Q: The target is a bacterial protein containing an NAD-dependent DNA ligase adenylation domain, and the binder is an antibody Fv.

Target: MTLDSFFVETVDQDLKERIKRLRSIMLINSCIYYEMNENVITDHAWQAFADELADIQNKHPDHVKINWFDQYFEGWDGTSGYNLPLRDPWVYGKAEQILRYHKKEMQNAV

Starting design: VH: QVQLQESGAELVRPGASVKLSCKASGYTFTLRWMNWVKQRPGQGLEWIGNIYPSVGKTNYNQKFKDKATLTVDKSSNTAYIQLSSPTSEDSAVYYCTRKEKDISYWGQGTTLTVSA VL: DIQLTQSPALMSASPGEKVTMTCSASSSVSLLYWYQQKPRSSPKPWIYLGKNLASGVPARFSGSGSGTSYSLTISSMEAEDAATYYCQQTNKLPRTFGGGTKLELK

Modelled complex:
């Protein structure tokens, strides 16, 4: 493995990990908003994450096959999370965990 | 605060290419899809296509793929629609529009008249 | 393409009457929007995601439905409600609109 090959592989993995993180943020927070009628992040923060994800995916179409909700983000335009798989067991479970932590943080701030 | 300002009414002869503009403000122009919609007099709304300004990626309604060309100028936050070989069938109001978290924003529309 | 069929194409209502119009989709959709348009004006967002009123929309309006069948209801017609109403889906490209329901004051 050459040094240049190692750096190319590292950049590829960093982009794919960023896409995975952003998709997870969109799924979890859309679930909290639409399925649980709660808010953890603001609408502006949600849209900022959506904008970043859409931009990375449009600029790097060769990095979007990551086996992480690929089909649901194919052609996703960043304008709504309502048609994402918000009832997926992993998504819903993580949304519940994040919401419980958020509510605990709000109680501790009182 | 979000504004989509479209160019003024146009009167063109058949066959003379025409380019309509939509200047955006109040949001990050390069990171959001801009859509174009056609409405003929007394008719309904037709989606023409959209463009993602950051990289110039487009999607076209198949009906319009040989009629309309969507472009942007990122430095001026302006989207364009160019209509090739206009006919009287292209006489319509053309809207630019976008969505932000389920809410749409529309320009005022540009009336194009193609004189026979 | 997902076809949206609005019914009726034209209707009239007197002040105080209940108004219901429909939007039928050729396949299931969830990103379904309603717009109000008056002459010489651009479409205004009216109802988003089938049931949510846009800002400034009077409470006499409501939206319902899911999948392939959606409706817009006015509980008590007012003169200012005379307009053309369009539905739109954005689940799939091309984005498509219904043909519109023109609501006139009787």

What is the site like?

A: It combines an acidic helical face, including Asp43, Asp51 and Asp55, with a loop carrying Asp77, Thr79 and Tyr82. Unprefixed residues are the target's; H: and L: mark the binder's heavy and light chains, each numbered sequentially. All structures and outcomes here are computed and await experimental testing.

Q: Tell me what H:Lys57Ala, L:Leu49Phe and L:Arg95Gly together do to affinity.

A: They lower predicted affinity sharply. The original residues hydrogen-bond to Asn58, pack against Tyr34 and Tyr82, and form a salt bridge with Asp77, respectively. The variant cannot be placed reliably, and no single mutation can be blamed.

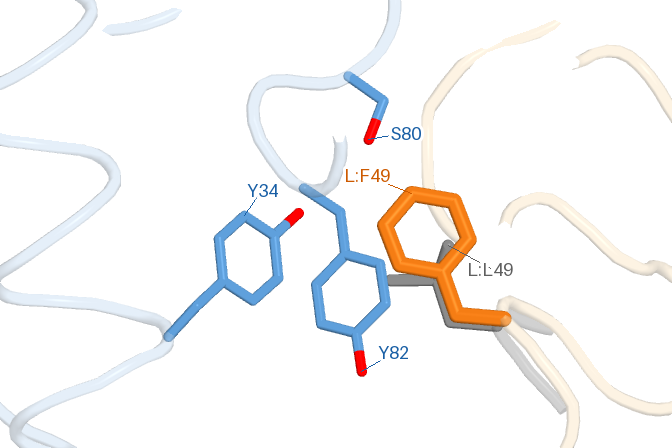
L:Leu49Phe overlaid on the earlier pose near Tyr34 and Tyr82, with the old side chain gray, the new orange and target residues blue. Each close-up shows one of several predicted models, with close polar atoms joined by dashes; some don't hold up in repeat predictions, and the text doesn't count them.

Q: Does H:Val55Ser make a weaker binder?

A: Yes, far weaker in the prediction. This CDR-H2 valine rests against Lys59, while serine finds no steady partner. H:Tyr52 also loses its hydrogen bonds to Asp55, suggesting that the disturbance spreads in this background.

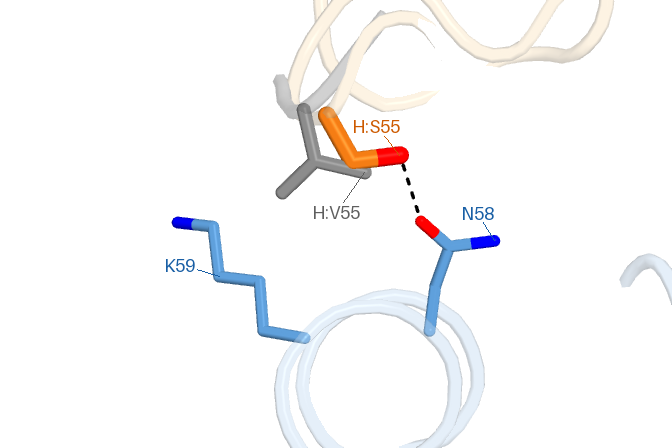
H:Val55Ser beside Asn58 and Lys59.

Q: Would the L:Leu31Asp variant be a stronger or weaker candidate?

A: Much weaker, the predictions suggest. The CDR-L1 leucine lies against Tyr82 and Asn83. No dependable pose emerges with aspartate, which plausibly sacrifices hydrophobic packing while bringing negative charge to an acidic target.

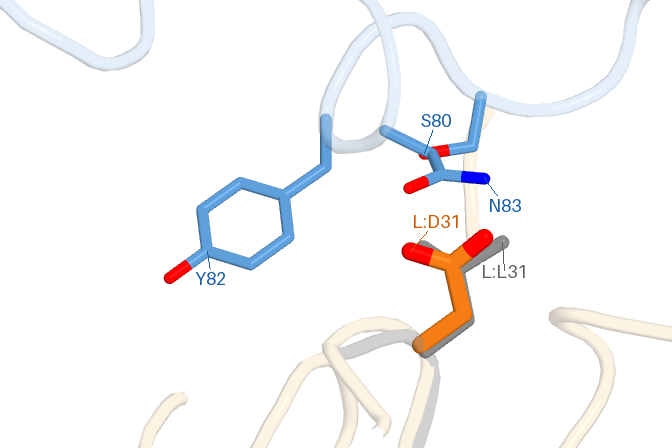
L:Leu31Asp near Ser80, Tyr82 and Asn83.

Q: What do H:Trp33Tyr, H:Lys101Arg and L:Leu32Phe do to affinity?

A: They raise predicted affinity, making this the incumbent, the best design so far and the basis for further mutations. In CDR-H1, H:Tyr33 keeps tryptophan's contact with Asp77 and adds a hydrogen bond to Asn58. In CDR-H3, H:Arg101 preserves lysine's salt bridge to Asp43 and its packing against the target's Tyr33 and Trp46. Neither residue at L:32 makes steady contact. The new hydrogen bond may help, but the trial does not isolate it.

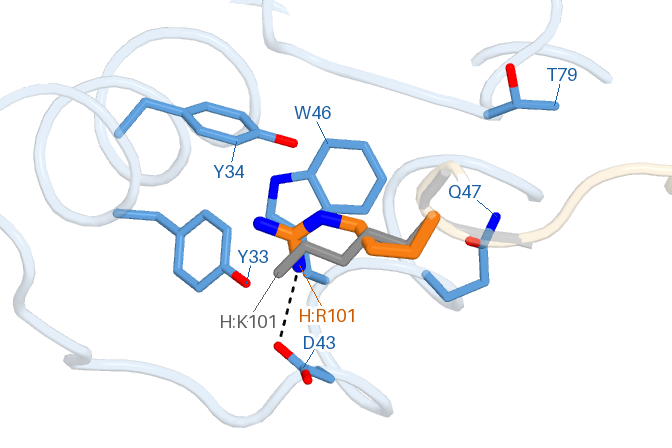
H:Lys101Arg among the target's Tyr33, Asp43, Trp46 and Gln47.

Q: I wonder whether H:Lys99Arg with L:Arg95Leu weakens binding.

A: Not weaker, just about equivalent as modelled, so the incumbent stays. Arginine meets Thr79 as lysine does, while leucine in CDR-L3 gives up the Asp77 salt bridge. That bridge may be dispensable, unless the other mutation compensates.

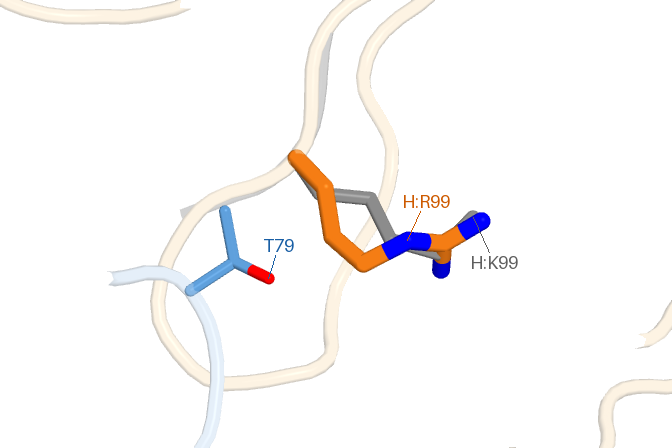
H:Lys99Arg beside Thr79.

Q: Would combining H:Tyr52Glu, H:Lys99Val and H:Glu100Asn give a stronger or weaker candidate?

A: A far weaker one, by prediction. H:Tyr52 hydrogen-bonds to Asp55, and the CDR-H3 pair contacts Thr79 and Gln47. The variant's placement is uncertain, but adding an acid near Asp55 while removing a lysine probably suits this surface poorly.

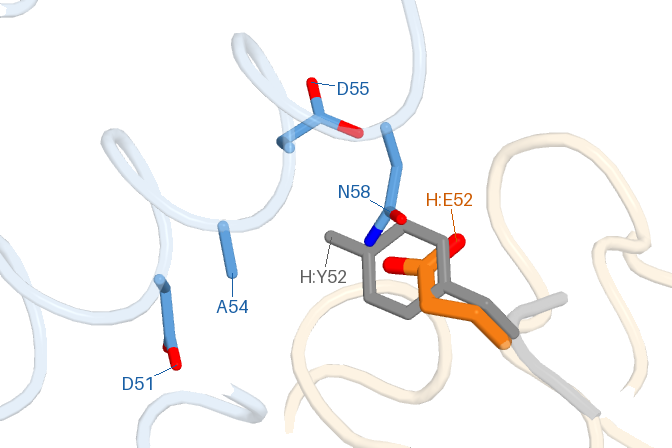
H:Tyr52Glu overlaid on the earlier pose near Asp51, Asp55 and Asn58.

Q: Tell me how H:Leu31Lys with H:Lys57Val affects affinity.

A: The pair lowers computed affinity. In CDR-H1, lysine retains leucine's packing against Asp51 and Asp55. In CDR-H2, valine only grazes Asn58, and its side chain cannot replace lysine's hydrogen bond, a possible cause of the decline.

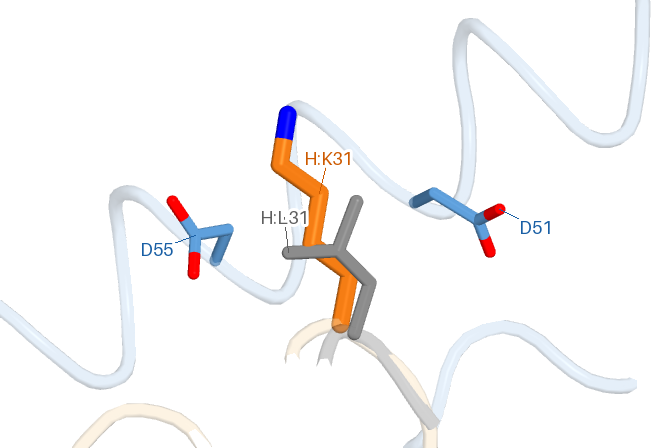
H:Leu31Lys beside Asp51 and Asp55.

Q: Do H:Val55Thr, H:Arg101Lys and L:Arg95Tyr make a weaker binder?

A: Yes, it is predicted to be much weaker. Threonine keeps the Lys59 contact and reaches Asn58, but H:Lys57 loses its hydrogen bond there. H:Lys101 still pairs with Asp43, yet lets go of the target's Tyr33 and Gln47. L:Tyr95 merely brushes Asp77, without a salt bridge. These losses may add up.

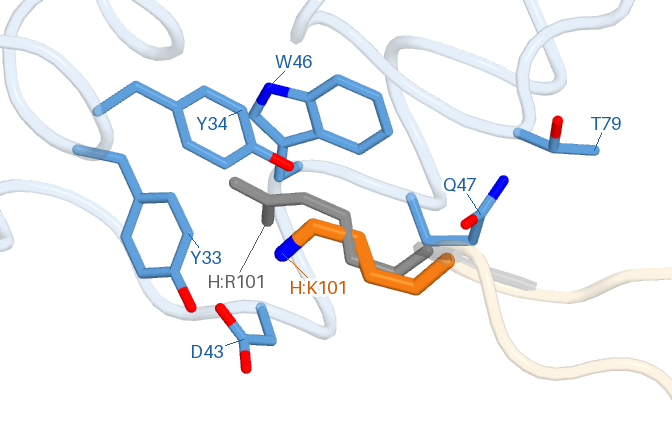
H:Arg101Lys among the target's Tyr33, Asp43, Trp46 and Gln47.

Q: Would H:Lys99Leu with H:Glu100Leu be stronger or weaker?

A: Far weaker, it seems from the modelling. Charged CDR-H3 residues lying against Thr79 and Gln47 both become hydrophobic, and no trustworthy pose results. This trial alone cannot separate their effects.

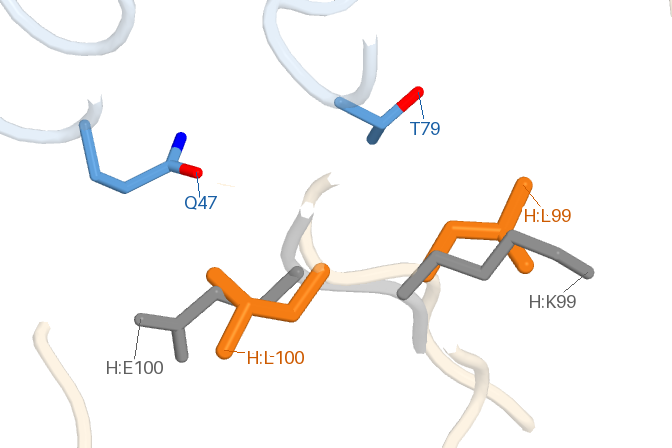
H:Glu100Leu and H:Lys99Leu with Gln47 and Thr79.

Q: What does H:Glu100Leu alone do to affinity?

A: It lowers expected affinity greatly. Leucine touches Gln47 just as glutamate does, so the contacts do not explain the drop. Glutamate's charge or polarity may help support the loop.

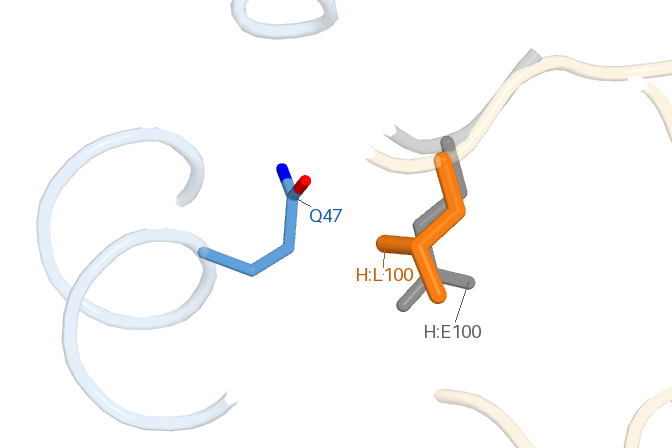
H:Glu100Leu beside Gln47.

Q: I wonder whether L:Ser30Thr makes a weaker binder.

A: No, predicted binding is about the same, and the incumbent keeps serine. Both small hydroxyl-bearing residues sit against Tyr82 from CDR-L1, so the extra methyl group apparently adds little.

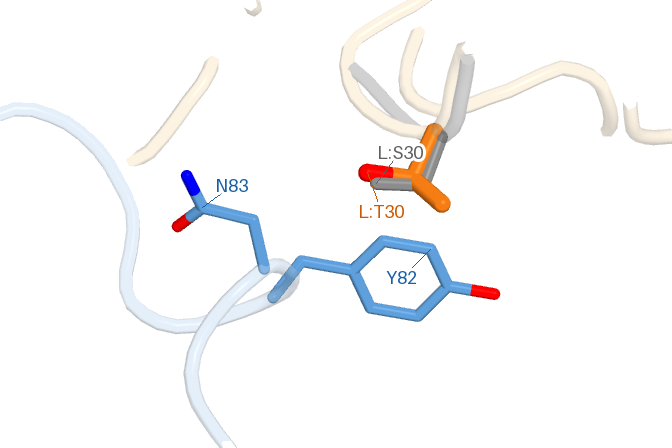
L:Ser30Thr near Tyr82 and Asn83.

Q: Would H:Lys99Leu alone be a stronger or weaker candidate?

A: Much weaker, as computed. Lysine leans on Thr79, whereas the leucine variant has no reliable placement. Since arginine is tolerated in an earlier paired trial, this position seems to prefer a long, positive side chain.

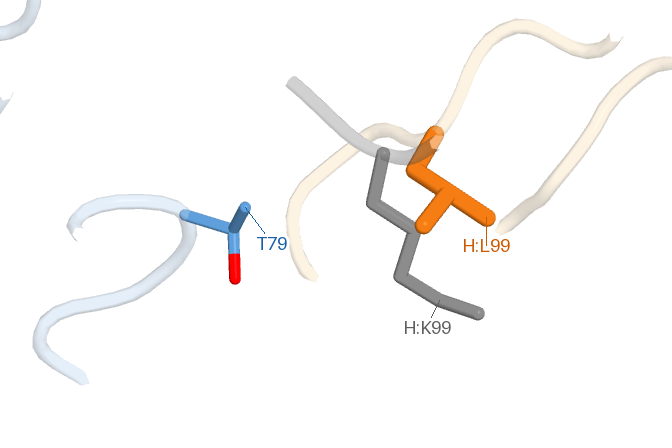
H:Lys99Leu beside Thr79.

Q: Tell me what H:Tyr52Phe with H:Arg101Ala does to affinity.

A: It lowers predicted affinity steeply. Phenylalanine lacks tyrosine's hydroxyl for bonding to Asp55, and alanine can neither pair with Asp43 nor reach along Trp46 as arginine does. Either loss could matter, and the new pose is too uncertain to tell.

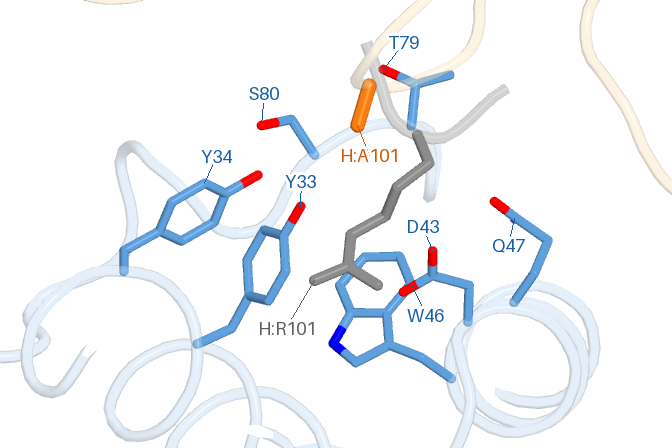
H:Arg101Ala overlaid on the earlier pose near the target's Tyr33, Asp43 and Trp46.

Q: Is the binder weaker with H:Tyr33Leu, H:Arg101Glu and L:Leu49Trp?

A: Yes, far weaker by prediction. Leucine cannot supply tyrosine's hydrogen bond to Asn58, glutamate would face the like-charged Asp43, and tryptophan might crowd Tyr34 and Tyr82 where leucine fits. Without a dependable pose, these remain inferences.

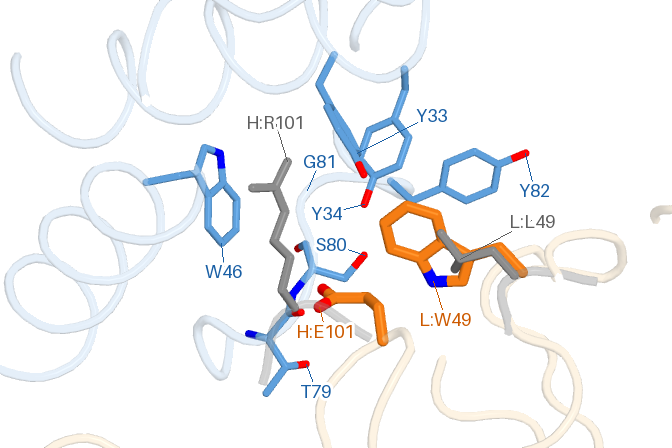
H:Arg101Glu and L:Leu49Trp overlaid on the earlier pose near Tyr34, Trp46 and Tyr82.

Q: Would H:Leu31Lys with H:Val55Ser be stronger or weaker?

A: Stronger, the predictions suggest, and both join the incumbent. The pose shifts: H:Ser55 keeps valine's Lys59 contact and hydrogen-bonds to Asp55, while H:Lys31 only skims Ala48 and Asp51 in place of leucine's packing. H:Tyr33 leaves Asn58 and Asp77 for Asp51 and Asp55, with a backbone hydrogen bond to Asp51. Each mutation appears in an earlier losing trial, so their value seems to depend on the surrounding sequence and pose.

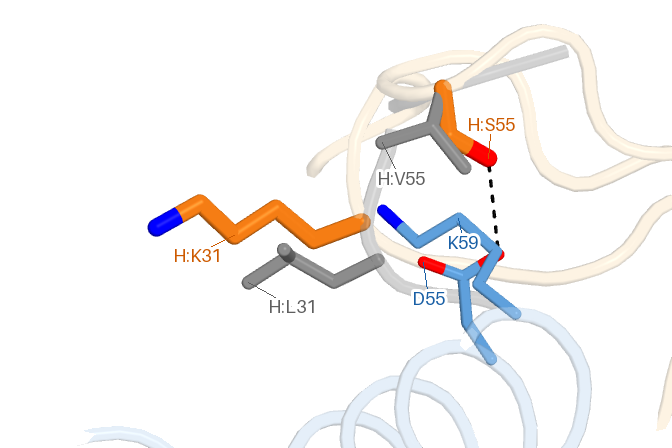
H:Val55Ser and H:Leu31Lys with Asp55 and Lys59, the old binder overlaid on the new pose.

Q: What does L:Leu93Lys do to affinity?

A: It raises modelled affinity and is carried forward. Both residues contact Asp77 from CDR-L3, but lysine's charge probably suits that acid better, although no salt bridge appears. Elsewhere, H:Tyr33 regains its hydrogen bond to Asn58 and H:Tyr52 gains contact with Glu52.

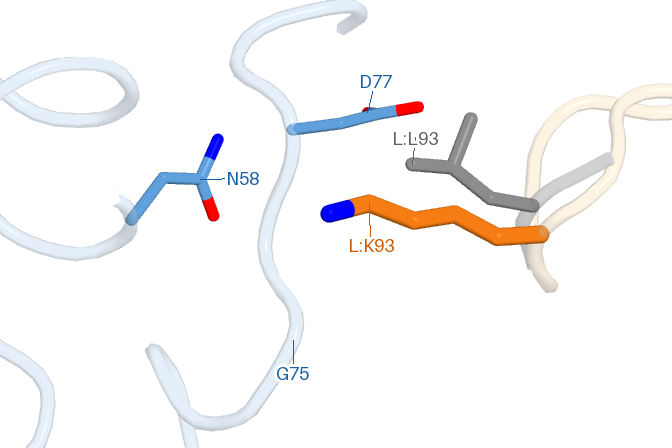
L:Leu93Lys with Asn58, Gly75 and Asp77.

Q: I wonder whether H:Tyr52Arg weakens binding.

A: Yes, predicted binding is much weaker. Tyrosine now lies against Asp51, Glu52 and Asp55, and arginine yields no convincing pose despite those acids. Positive charge apparently cannot substitute for the ring's fit.

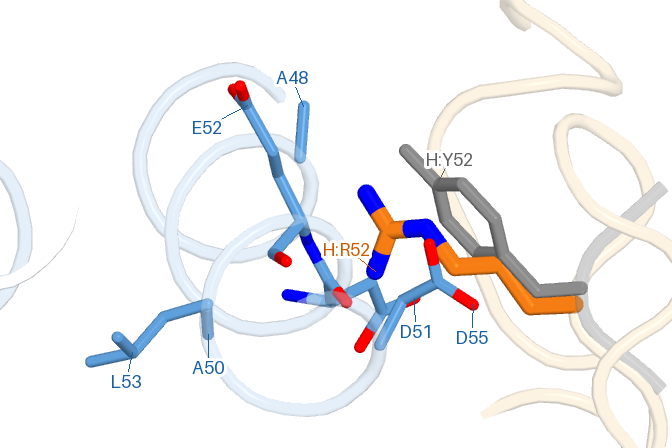
H:Tyr52Arg overlaid on the earlier pose near Asp51, Glu52 and Asp55.

Q: Would H:Tyr52Ala with H:Asn59Trp be stronger or weaker?

A: Far weaker, as modelled. Alanine removes the ring that covers the acidic helix, while bulky tryptophan replaces a CDR-H2 asparagine hydrogen-bonded to Asn58. The resulting pose is unclear, and either mutation could be responsible.

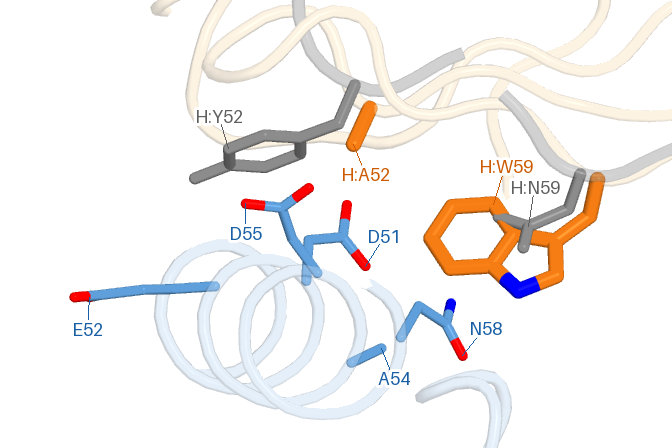
H:Tyr52Ala and H:Asn59Trp overlaid on the earlier pose near Asp51, Asp55 and Asn58.

Q: Which design is best overall?

A: The incumbent carrying H:Leu31Lys, H:Trp33Tyr, H:Val55Ser, H:Lys101Arg, L:Leu32Phe and L:Leu93Lys. It is predicted to bind far better than the start, with a confidently modelled interface.

Final design: VH: QVQLQESGAELVRPGASVKLSCKASGYTFTKRYMNWVKQRPGQGLEWIGNIYPSSGKTNYNQKFKDKATLTVDKSSNTAYIQLSSPTSEDSAVYYCTRKERDISYWGQGTTLTVSA VL: DIQLTQSPALMSASPGEKVTMTCSASSSVSLFYWYQQKPRSSPKPWIYLGKNLASGVPARFSGSGSGTSYSLTISSMEAEDAATYYCQQTNKKPRTFGGGTKLELK

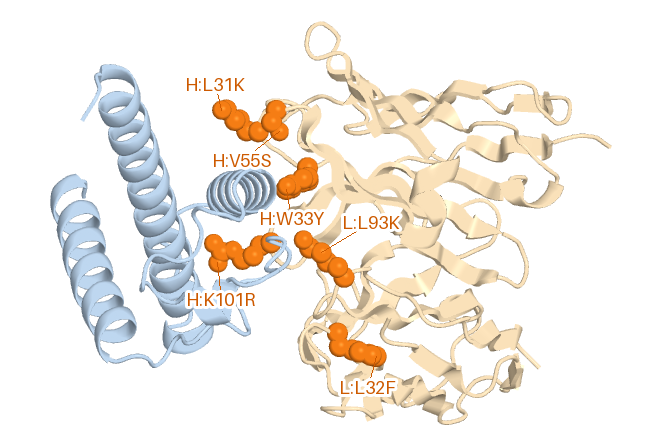
The final complex, with the target pale blue, the binder pale orange and side chains that differ from the start as orange spheres.

Q: What does this target want from a binder?

A: Along the acidic helix, the predictions favor tyrosines at H:33 and H:52, with small polar neighbours: H:Ser55 bonding to Asp55 in the final pose, and H:Asn59 to Asn58. In CDR-H3 they favor arginine at H:101, pairing with Asp43 and packing against aromatic rings, and a long positive side chain at H:99 by Thr79. Acids have a place where they find partners, as H:Glu100 does with His44 and H:Asp102 with the target's Tyr33 and Tyr34. On the light chain, the favored design keeps leucines at L:31 and L:49 against Tyr82 and puts lysine at L:93 beside Asp77.

The predictions disfavor aspartate at L:31, leucine at H:99 or H:100, and arginine at H:52. Every combination that removes H:Tyr52 or H:Arg101 also fares badly, though the blame there is less certain. Added positive charge seems useful on this acidic target only where it preserves the packing.